Fitting a minibinder to a bacterial sugar epimerase

The surface covered here lies along the edge of a beta sheet in a bacterial dTDP-4-dehydrorhamnose 3,5-epimerase. It includes an exposed strand, a neighboring patch of nonpolar side chains and a loop carrying acidic residues. A 65-residue minibinder lays its second strand along that edge and its helix over the patch. All structures and outcomes here are computed rather than measured, with each change judged from a model of the complex.

The target sequence is MSSPNLHSTGQTSLFRNFVDAPIEGILVKPLPVHEDSRGWLMELYREDQAGDEPLPAMAYASMTLPGISRGPHEHAQQTDRFCFFGPSDFLIVLWDNRPSSPTFNNRMKLIVGQTSPSLIVVPHGVVHGYRNIGSDSGLILNLPDRLYMGPQRQEDVDEIRHELDPESPFHLDD

The starting binder is MKFKYAEISAIFTNADGNKLHVQVEIPLGEDTTLTEVKDKALEVVAAFAKFFGDVTSVEMTIRLR

The predicted pose of the binder on its target:
Amino acid sequence: MSSPNLHSTGQTSLFRNFVDAPIEGILVKPLPVHEDSRGWLMELYREDQAGDEPLPAMAYASMTLPGISRGPHEHAQQTDRFCFFGPSDFLIVLWDNRPSSPTFNNRMKLIVGQTSPSLIVVPHGVVHGYRNIGSDSGLILNLPDRLYMGPQRQEDVDEIRHELDPESPFHLDD
Amino acid sequence: MKFKYAEISAIFTNADGNKLHVQVEIPLGEDTTLTEVKDKALEVVAAFAKFFGDVTSVEMTIRLR
Repeated sequence: MSSPNLHSTGQTSLFRNFVDAPIEGILVKPLPVHEDSRGWLMELYREDQAGDEPLPAMAYASMTLPGISRGPHEHAQQTDRFCFFGPSDFLIVLWDNRPSSPTFNNRMKLIVGQTSPSLIVVPHGVVHGYRNIGSDSGLILNLPDRLYMGPQRQEDVDEIRHELDPESPFHLDD
Repeated sequence: MKFKYAEISAIFTNADGNKLHVQVEIPLGEDTTLTEVKDKALEVVAAFAKFFGDVTSVEMTIRLR
């Protein structure tokens, strides 16, 4: 069945005019490496340094092959706490998709990972995706403030997967 | 000008020595001047410097394409 006959809105999601500028509510914090003769360690979360940042509910790790992207997607309620520290570097792109935001339609493109170890806090309603731009598999950890599928996995996944929508305006490849 | 975009790669360093690496794309019109590109680039750099905080240096490259 055809979409509602609003011809002025039929393809609007493909070509939104994003502006490269800071997004309200995005935090980018360094991840310092503490080295000694045994190797290194890195603190991914400290309660006494988080202020009013959301409290992590779980943690997960993912490895992404060279040249491969994940996302773009967003969450209706979940805040992500992405940790990029290598191996490899990632291009992460963020789009403010919150109509009431003072930075609605702003976009941020950041290089993070081995060359710039970073923690990025991404509030709900901010679309995000990332691509491994190096030659090695890349590691990402995430400490989100909600459990995947909720307690005991009894809720729907809080994901709006724009990468599955051929009409999506959110593109990592540009 | 005949180029369609100014691509900026900017690396900010703050007082603690931490870095932020930003990529920016500025669309160019047929009548866009180099002065206008410079002014827009400085405006964007200033916005990200404020976002990052305590910036002590910026290294940037601009590529027209």

On the binder's strand, H21 and Q23 form backbone hydrogen bonds with target I111 and K109. Binder E25 adds a backbone hydrogen bond to target D20 and a salt bridge to target R107. On the binder's helix, F48 rests against target A21, P22 and M108, while F51 meets target P22, I26, V28 and M108. Each candidate is made from and compared with the parent sequence, meaning the best design so far. Replacements always refer to the binder.

The first candidate, K19E with V22A, is expected to leave affinity about the same. Binder position 19 keeps its hydrogen bond to target S116 despite the reversed charge, which makes sense for a bond made through the backbone. The alanine only grazes target K109 and L110, where valine sat against L110, but binder L20 now reaches L110 and may compensate. Neither replacement is kept.

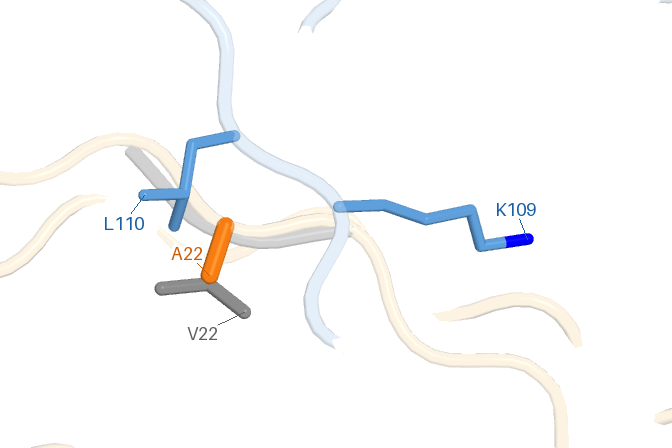
V22A beside target K109 and L110, with the old side chain in gray, the new one in orange and the target's residues in blue. Dashes in these pictures mark polar contacts in a single prediction; the text counts only contacts that most of the models share.

E25F with F48L is predicted to bind far more weakly. The model cannot place this binder reliably, so only the old contacts offer clues. Phenylalanine cannot make the salt bridge that binder E25 formed with target R107, and leucine lacks the broad ring that covered target A21, P22 and M108. Either loss could be responsible.

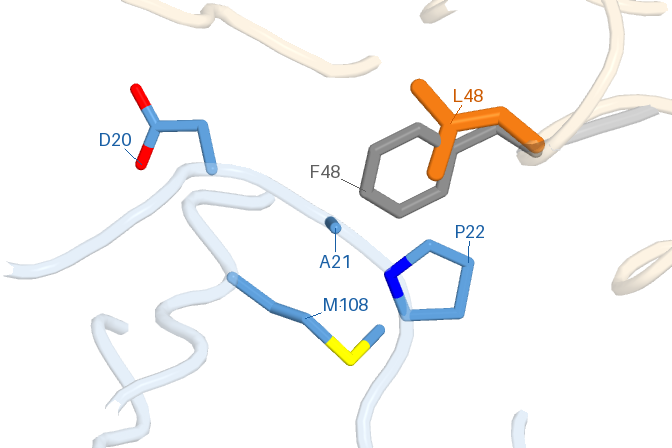
F48L laid onto the parent's pose, near target D20, A21, P22 and M108.

Pairing N18Q with F48V is expected to reduce affinity sharply, again with no trustworthy placement. Glutamine lengthens the side chain that touched target P30 while keeping its amide chemistry. Valine is the more drastic change, being short, branched close to the backbone and probably unable to span the gap from the helix to target M108.

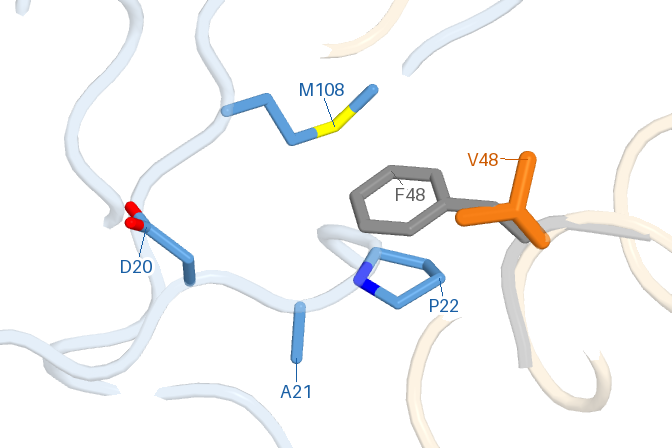
F48V superimposed on the parent's pose, with target D20, A21, P22 and M108.

With V24R and A47G, the binder is predicted to bind more weakly. The arginine keeps valine's contact with target D20 and adds a salt bridge to it, but binder E25 loses its bonds to target D20 and R107. Glycine hardly reaches target P22, which alanine touched, and tends to loosen a helix. Binder N18 and L20 gain contacts around target P30, while binder F51 leaves target V28. The new charge pair apparently does not pay for these losses.

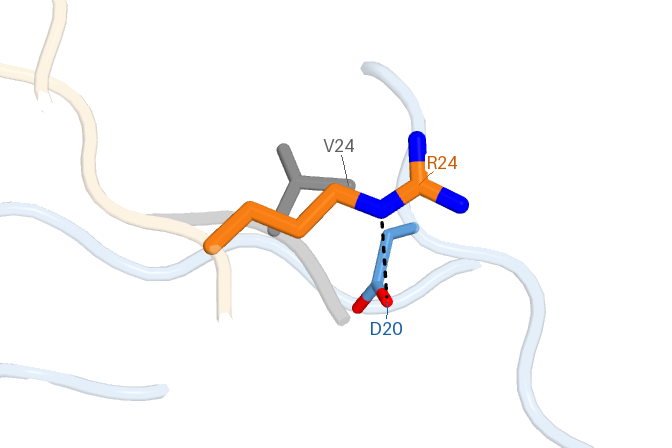
V24R next to target D20.

Q23N and F48L together are expected to reduce affinity greatly, and no dependable complex emerges. Asparagine could in principle keep the backbone pairing with target K109, though it offers less side chain to lay against target I111. Leucine again removes the ring from the patch around target M108. Its recurrence with a different partner casts suspicion on binder position 48.

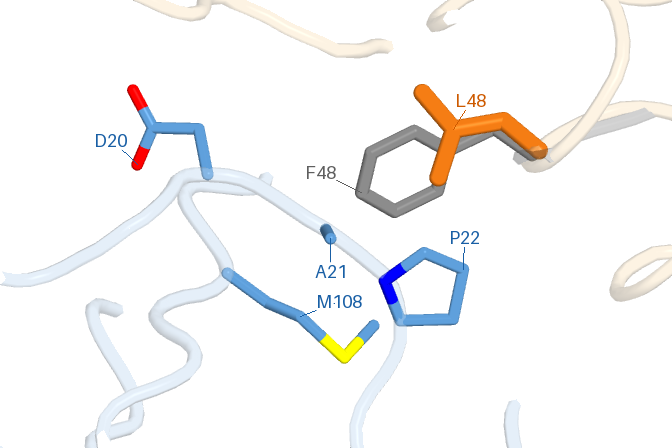
F48L placed on the parent's pose, facing target D20, A21, P22 and M108.

Much weaker binding is predicted for E25Q with F48A, whose position on the target is also uncertain. Glutamine preserves the shape of glutamate but drops the charge that attracted target R107. Alanine leaves just a methyl group where the ring met target A21, P22 and M108. The candidate thus gives up both an ionic anchor and a nonpolar one.

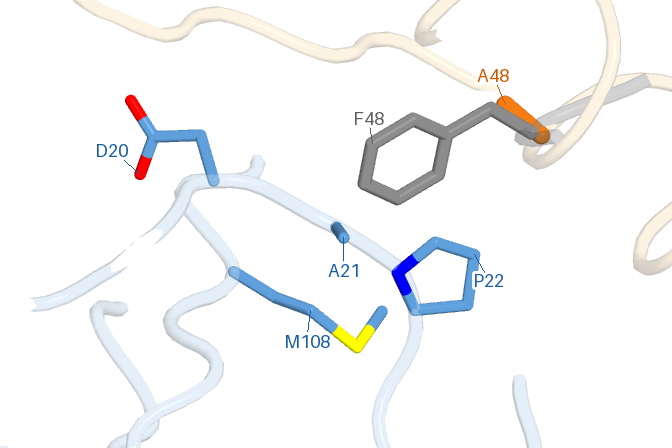
F48A overlaid on the parent's pose, beside target D20, A21, P22 and M108.

V24A with F48T is predicted to bind far more weakly. Alanine still touches target D20, as valine did, but the small, polar threonine finds no lasting contact on the patch that phenylalanine covered. The binder shifts, and its L20 comes away from target V28. This suggests that the ring helps set the position of the whole binder.

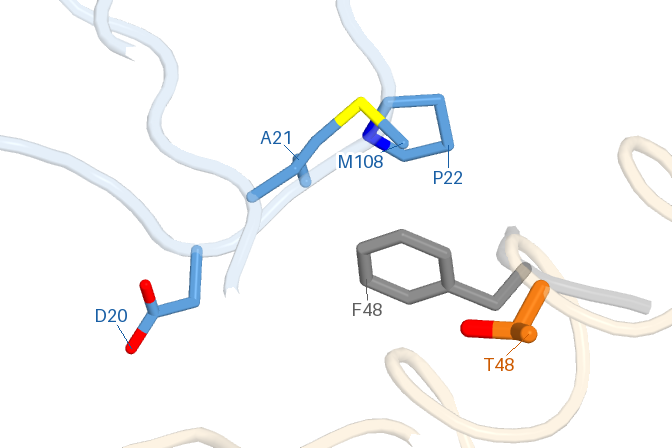
F48T with target D20, A21, P22 and M108.

The combination of E25D and F52L is expected to enhance affinity. Aspartate keeps the backbone bond to target D20 and forms salt bridges with target K109 as well as R107, although it sits close to the like charge of D20. Leucine reaches target P30, where the old phenylalanine had no consistent contact. Binder V44 and F48 now meet target D20, and binder K50 meets target P22, while binder L20 and F51 lose target V28 and I26, respectively. Better charge pairing and a reseated helix are both plausible causes. This candidate becomes the parent sequence.

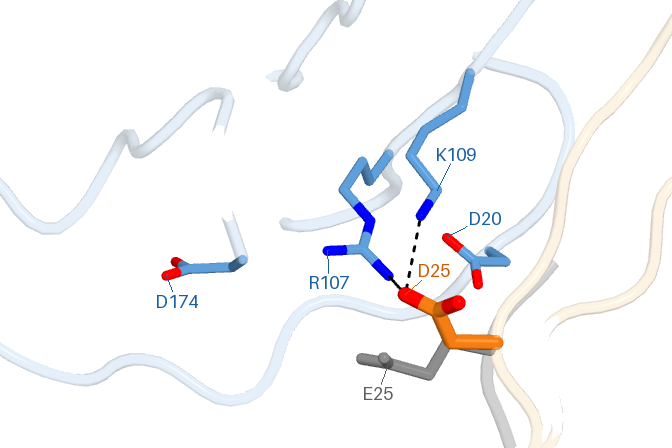
E25D among target D20, R107, K109 and D174.

V24L plus R65E is expected to reduce affinity. Leucine touches target D20 just as valine did, but binder V44 and F48 lose that residue, perhaps displaced by the extra bulk. Binder R65 lay near the like charge of target K109, so reversing it looks attractive, yet the glutamate finds no stable partner.

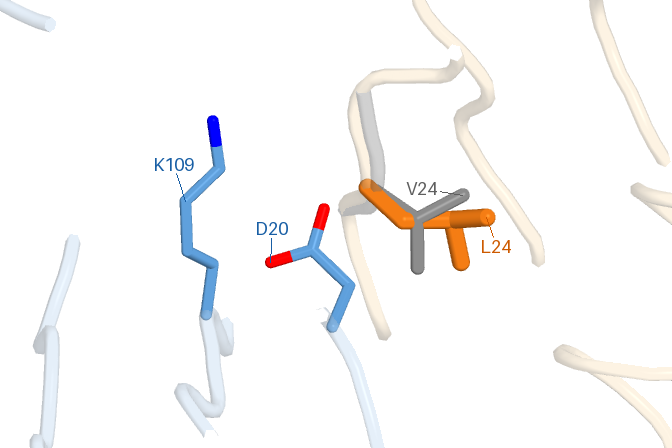
V24L near target D20 and K109.

A candidate carrying N18V and F51L is predicted to bind much more weakly. Valine preserves asparagine's contact with target P30. Leucine, however, only brushes target P22, I26 and M108, whereas the ring lay firmly on P22, V28 and M108. Binder L20 gains target V28 and L110, but the helix loses its contacts from V44 and F48 to target D20, and from K50 to target P22. The patch seems to need this second large side chain.

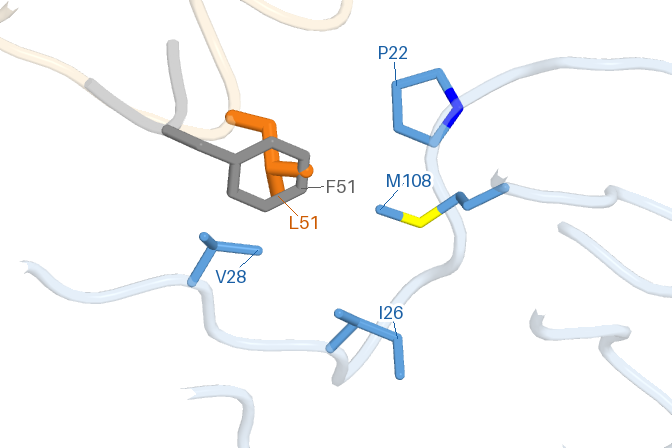
F51L against target P22, I26, V28 and M108.

For D25E with F48M, the prediction is a large drop in affinity, with no reliable binding position. Glutamate lengthens the acid that bridged target R107 and K109, and flexible methionine replaces the rigid ring over target D20, A21, P22 and M108. Glutamate was compatible with the starting complex, so it is unlikely to explain the whole drop.

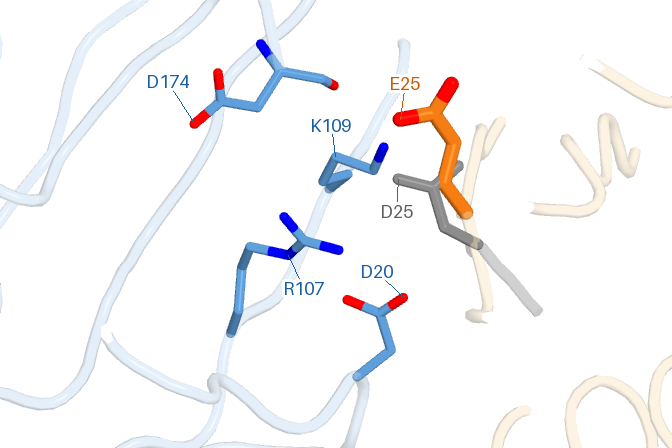
D25E laid onto the parent's pose, with target D20, R107, K109 and D174.

Q23I with V44K is predicted to bind more tightly. Isoleucine keeps glutamine's backbone pairing with target K109 and its contacts with K109 and I111. Its branched, nonpolar side chain suits a strand and may sit better against those neighbors. Lysine trades valine's contact with target D20 for a hydrogen bond to that residue's backbone, while binder F48 loses touch with D20. Either replacement could supply the gain, and both pass into the parent sequence.

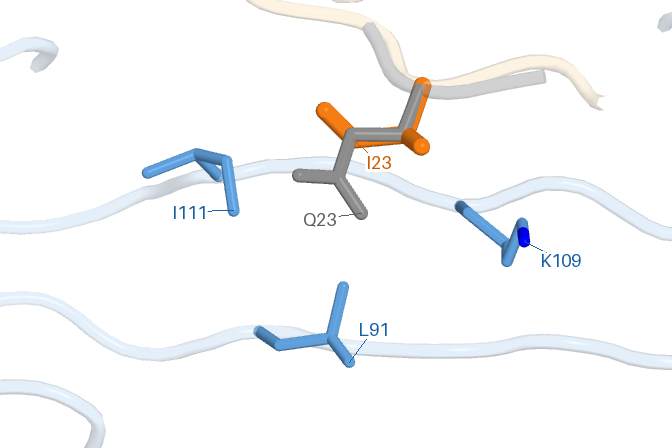
Q23I beside target L91, K109 and I111.

I23A and F48M are together expected to reduce affinity. Alanine retains the backbone pairing and contact with target K109 but no longer reaches target I111. Methionine touches the same target residues as the ring did, A21, P22 and M108, and binder L20 regains target V28. Methionine can therefore occupy the site in this background, though perhaps less snugly, and the lost I111 contact could also account for the decline.

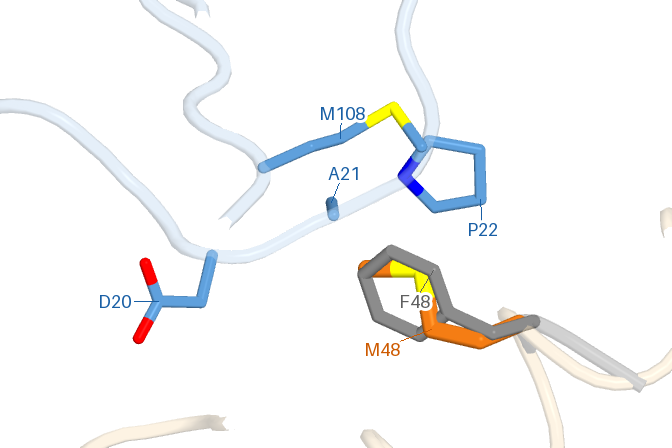
F48M over target D20, A21, P22 and M108.

Little change in affinity is predicted for N18D with K50I. Aspartate rests on target P30 as asparagine did, and isoleucine takes over lysine's contact with target P22. Both contacts survive a change of charge, suggesting that they depend little on it. The parent sequence stays as it is.

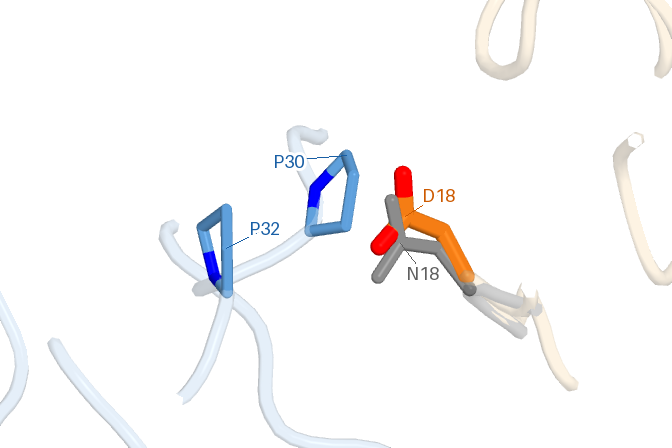
N18D near target P30 and P32.

N14D with V58T is expected to enhance affinity. Binder position 14 goes from no regular contact to a glancing one with target P30, and position 58 has no persistent contact before or after. Binder L20 settles onto target V28, K29 and P30, while binder V24, K50 and F51 lose target D20, P22 and V28, respectively. The contacts do not clearly explain the gain, which may come from a subtle adjustment of the fold. Both replacements are carried forward.

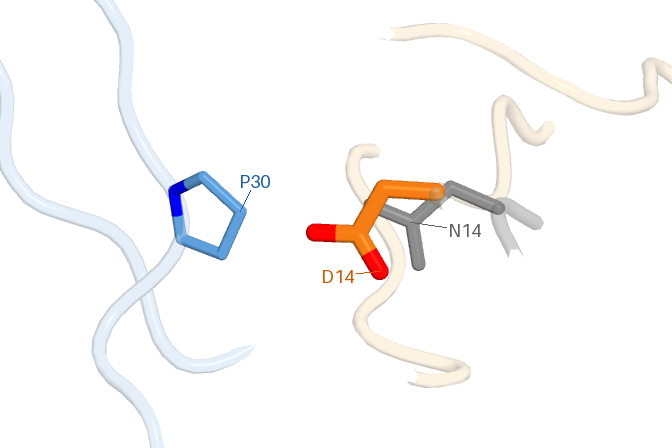
N14D beside target P30.

The pair V22E and D25E is predicted to bind more weakly. Glutamate at binder position 22 still meets target L110, but it puts a charge against a nonpolar side chain that valine matched well. At position 25, the longer acid keeps the backbone bond and both salt bridges, and is no longer close to target D174. Binder F48 gains target D20 as binder A47 loses target P22. With the ionic contacts intact, V22E is the likelier cause, though it is not tested alone.

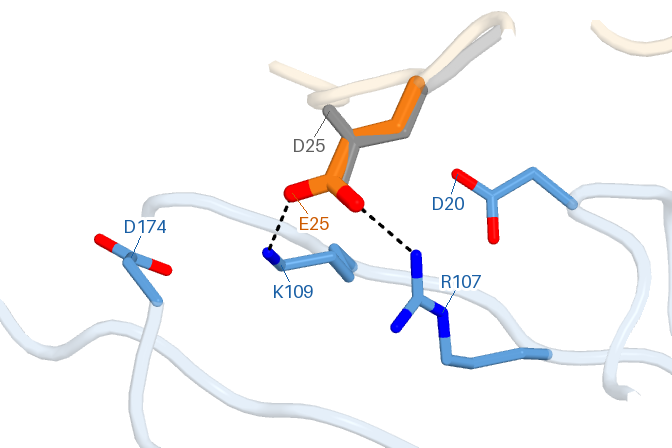
D25E with target D20, R107, K109 and D174.

Combining F48R with F51Y is expected to reduce affinity severely. Neither new side chain holds on to the patch the phenylalanines shared around target P22 and M108. The binder moves, with its L20 leaving target K29 and P30 and its L52 leaving target V28. Burying a charge and a hydroxyl on this nonpolar surface is probably too costly.

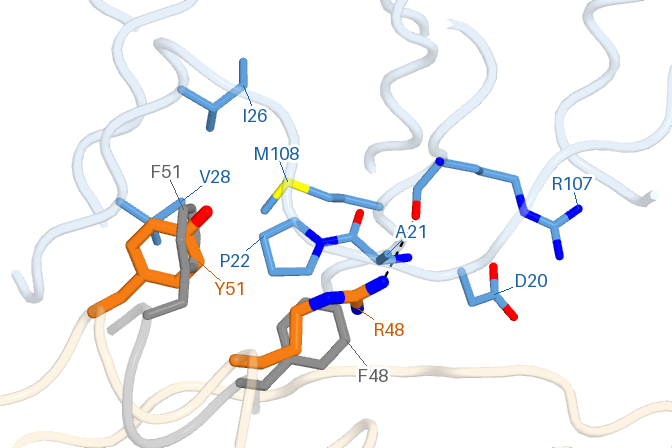
F48R and F51Y, with the old binder laid onto the new pose, near target D20, A21, P22, I26, V28, R107 and M108.

F48Y with L52P is predicted to bind far more weakly. Tyrosine keeps the ring's contacts and adds hydrogen bonds to the backbone of target A21 and R107. Proline, though, loses leucine's contact with target V28 and lacks the amide hydrogen that a helix needs. Binder F51 comes off target P22 and I26, and binder K19 loses its bond to target S116. A distorted helix is a reasonable explanation, leaving the merit of tyrosine itself unresolved.

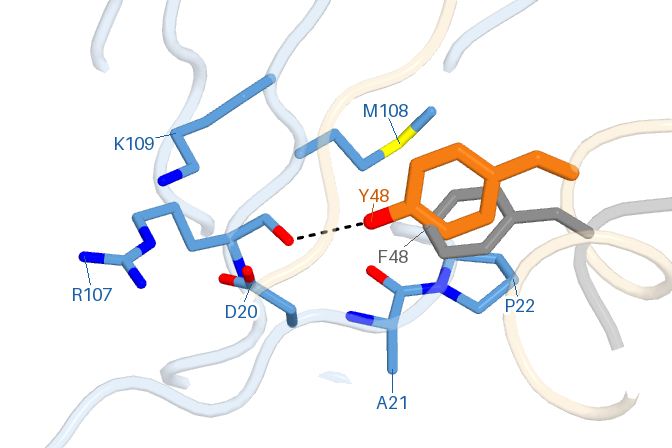
F48Y among target D20, A21, P22, R107, M108 and K109.

With N18F and L20I, predicted affinity is essentially unchanged. Phenylalanine covers target P30 and P32 as asparagine did, and isoleucine reproduces leucine's contacts with target V28, K29 and P30. The added nonpolar bulk reaches no new partner, and neither replacement is retained.

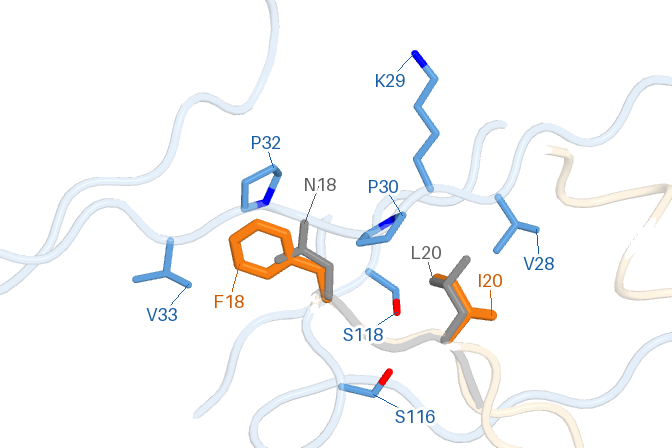
N18F and L20I near target V28, K29, P30, P32, V33, S116 and S118.

The best design overall carries N14D, Q23I, E25D, V44K, F52L and V58T. It is predicted to bind far more tightly than the starting binder, with a confidently modelled interface.

Its sequence is MKFKYAEISAIFTDADGNKLHVIVDIPLGEDTTLTEVKDKALEKVAAFAKFLGDVTSTEMTIRLR

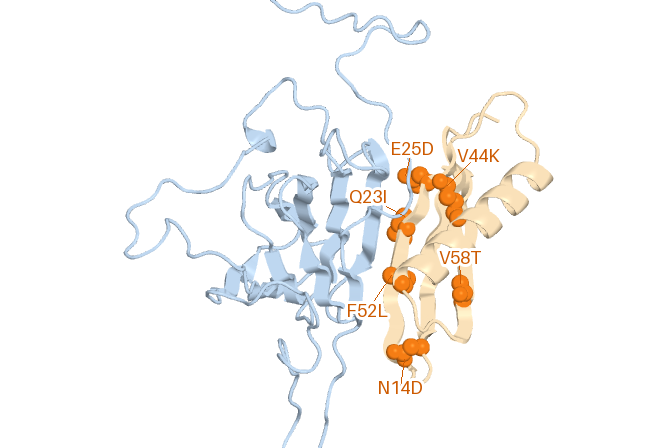
The whole final complex, with the target in pale blue, the binder in pale orange and the side chains that differ from the start as orange spheres.

For this target, the predictions favor a strand paired with the sheet edge beside a helix that covers the nonpolar patch. Binder positions 21 and 23 supply backbone bonds to target I111 and K109, preferably with a side chain at 23 large enough to reach I111. Phenylalanines at binder positions 48 and 51 cover target P22 and M108, and every candidate that changes either is predicted to bind more weakly. The favored supporting residues are aspartate at 25 facing target R107 and K109, lysine at 44 reaching the backbone of target D20, and leucines at 20 and 52 near target V28. Binder positions 18, 19 and 50 appear more tolerant.

The predictions argue against small or charged side chains in place of the two rings, an acid against target L110, extra bulk at binder position 24, and glycine or proline in the contacting helix. Because the replacements all come in pairs, these preferences for individual positions remain inferences.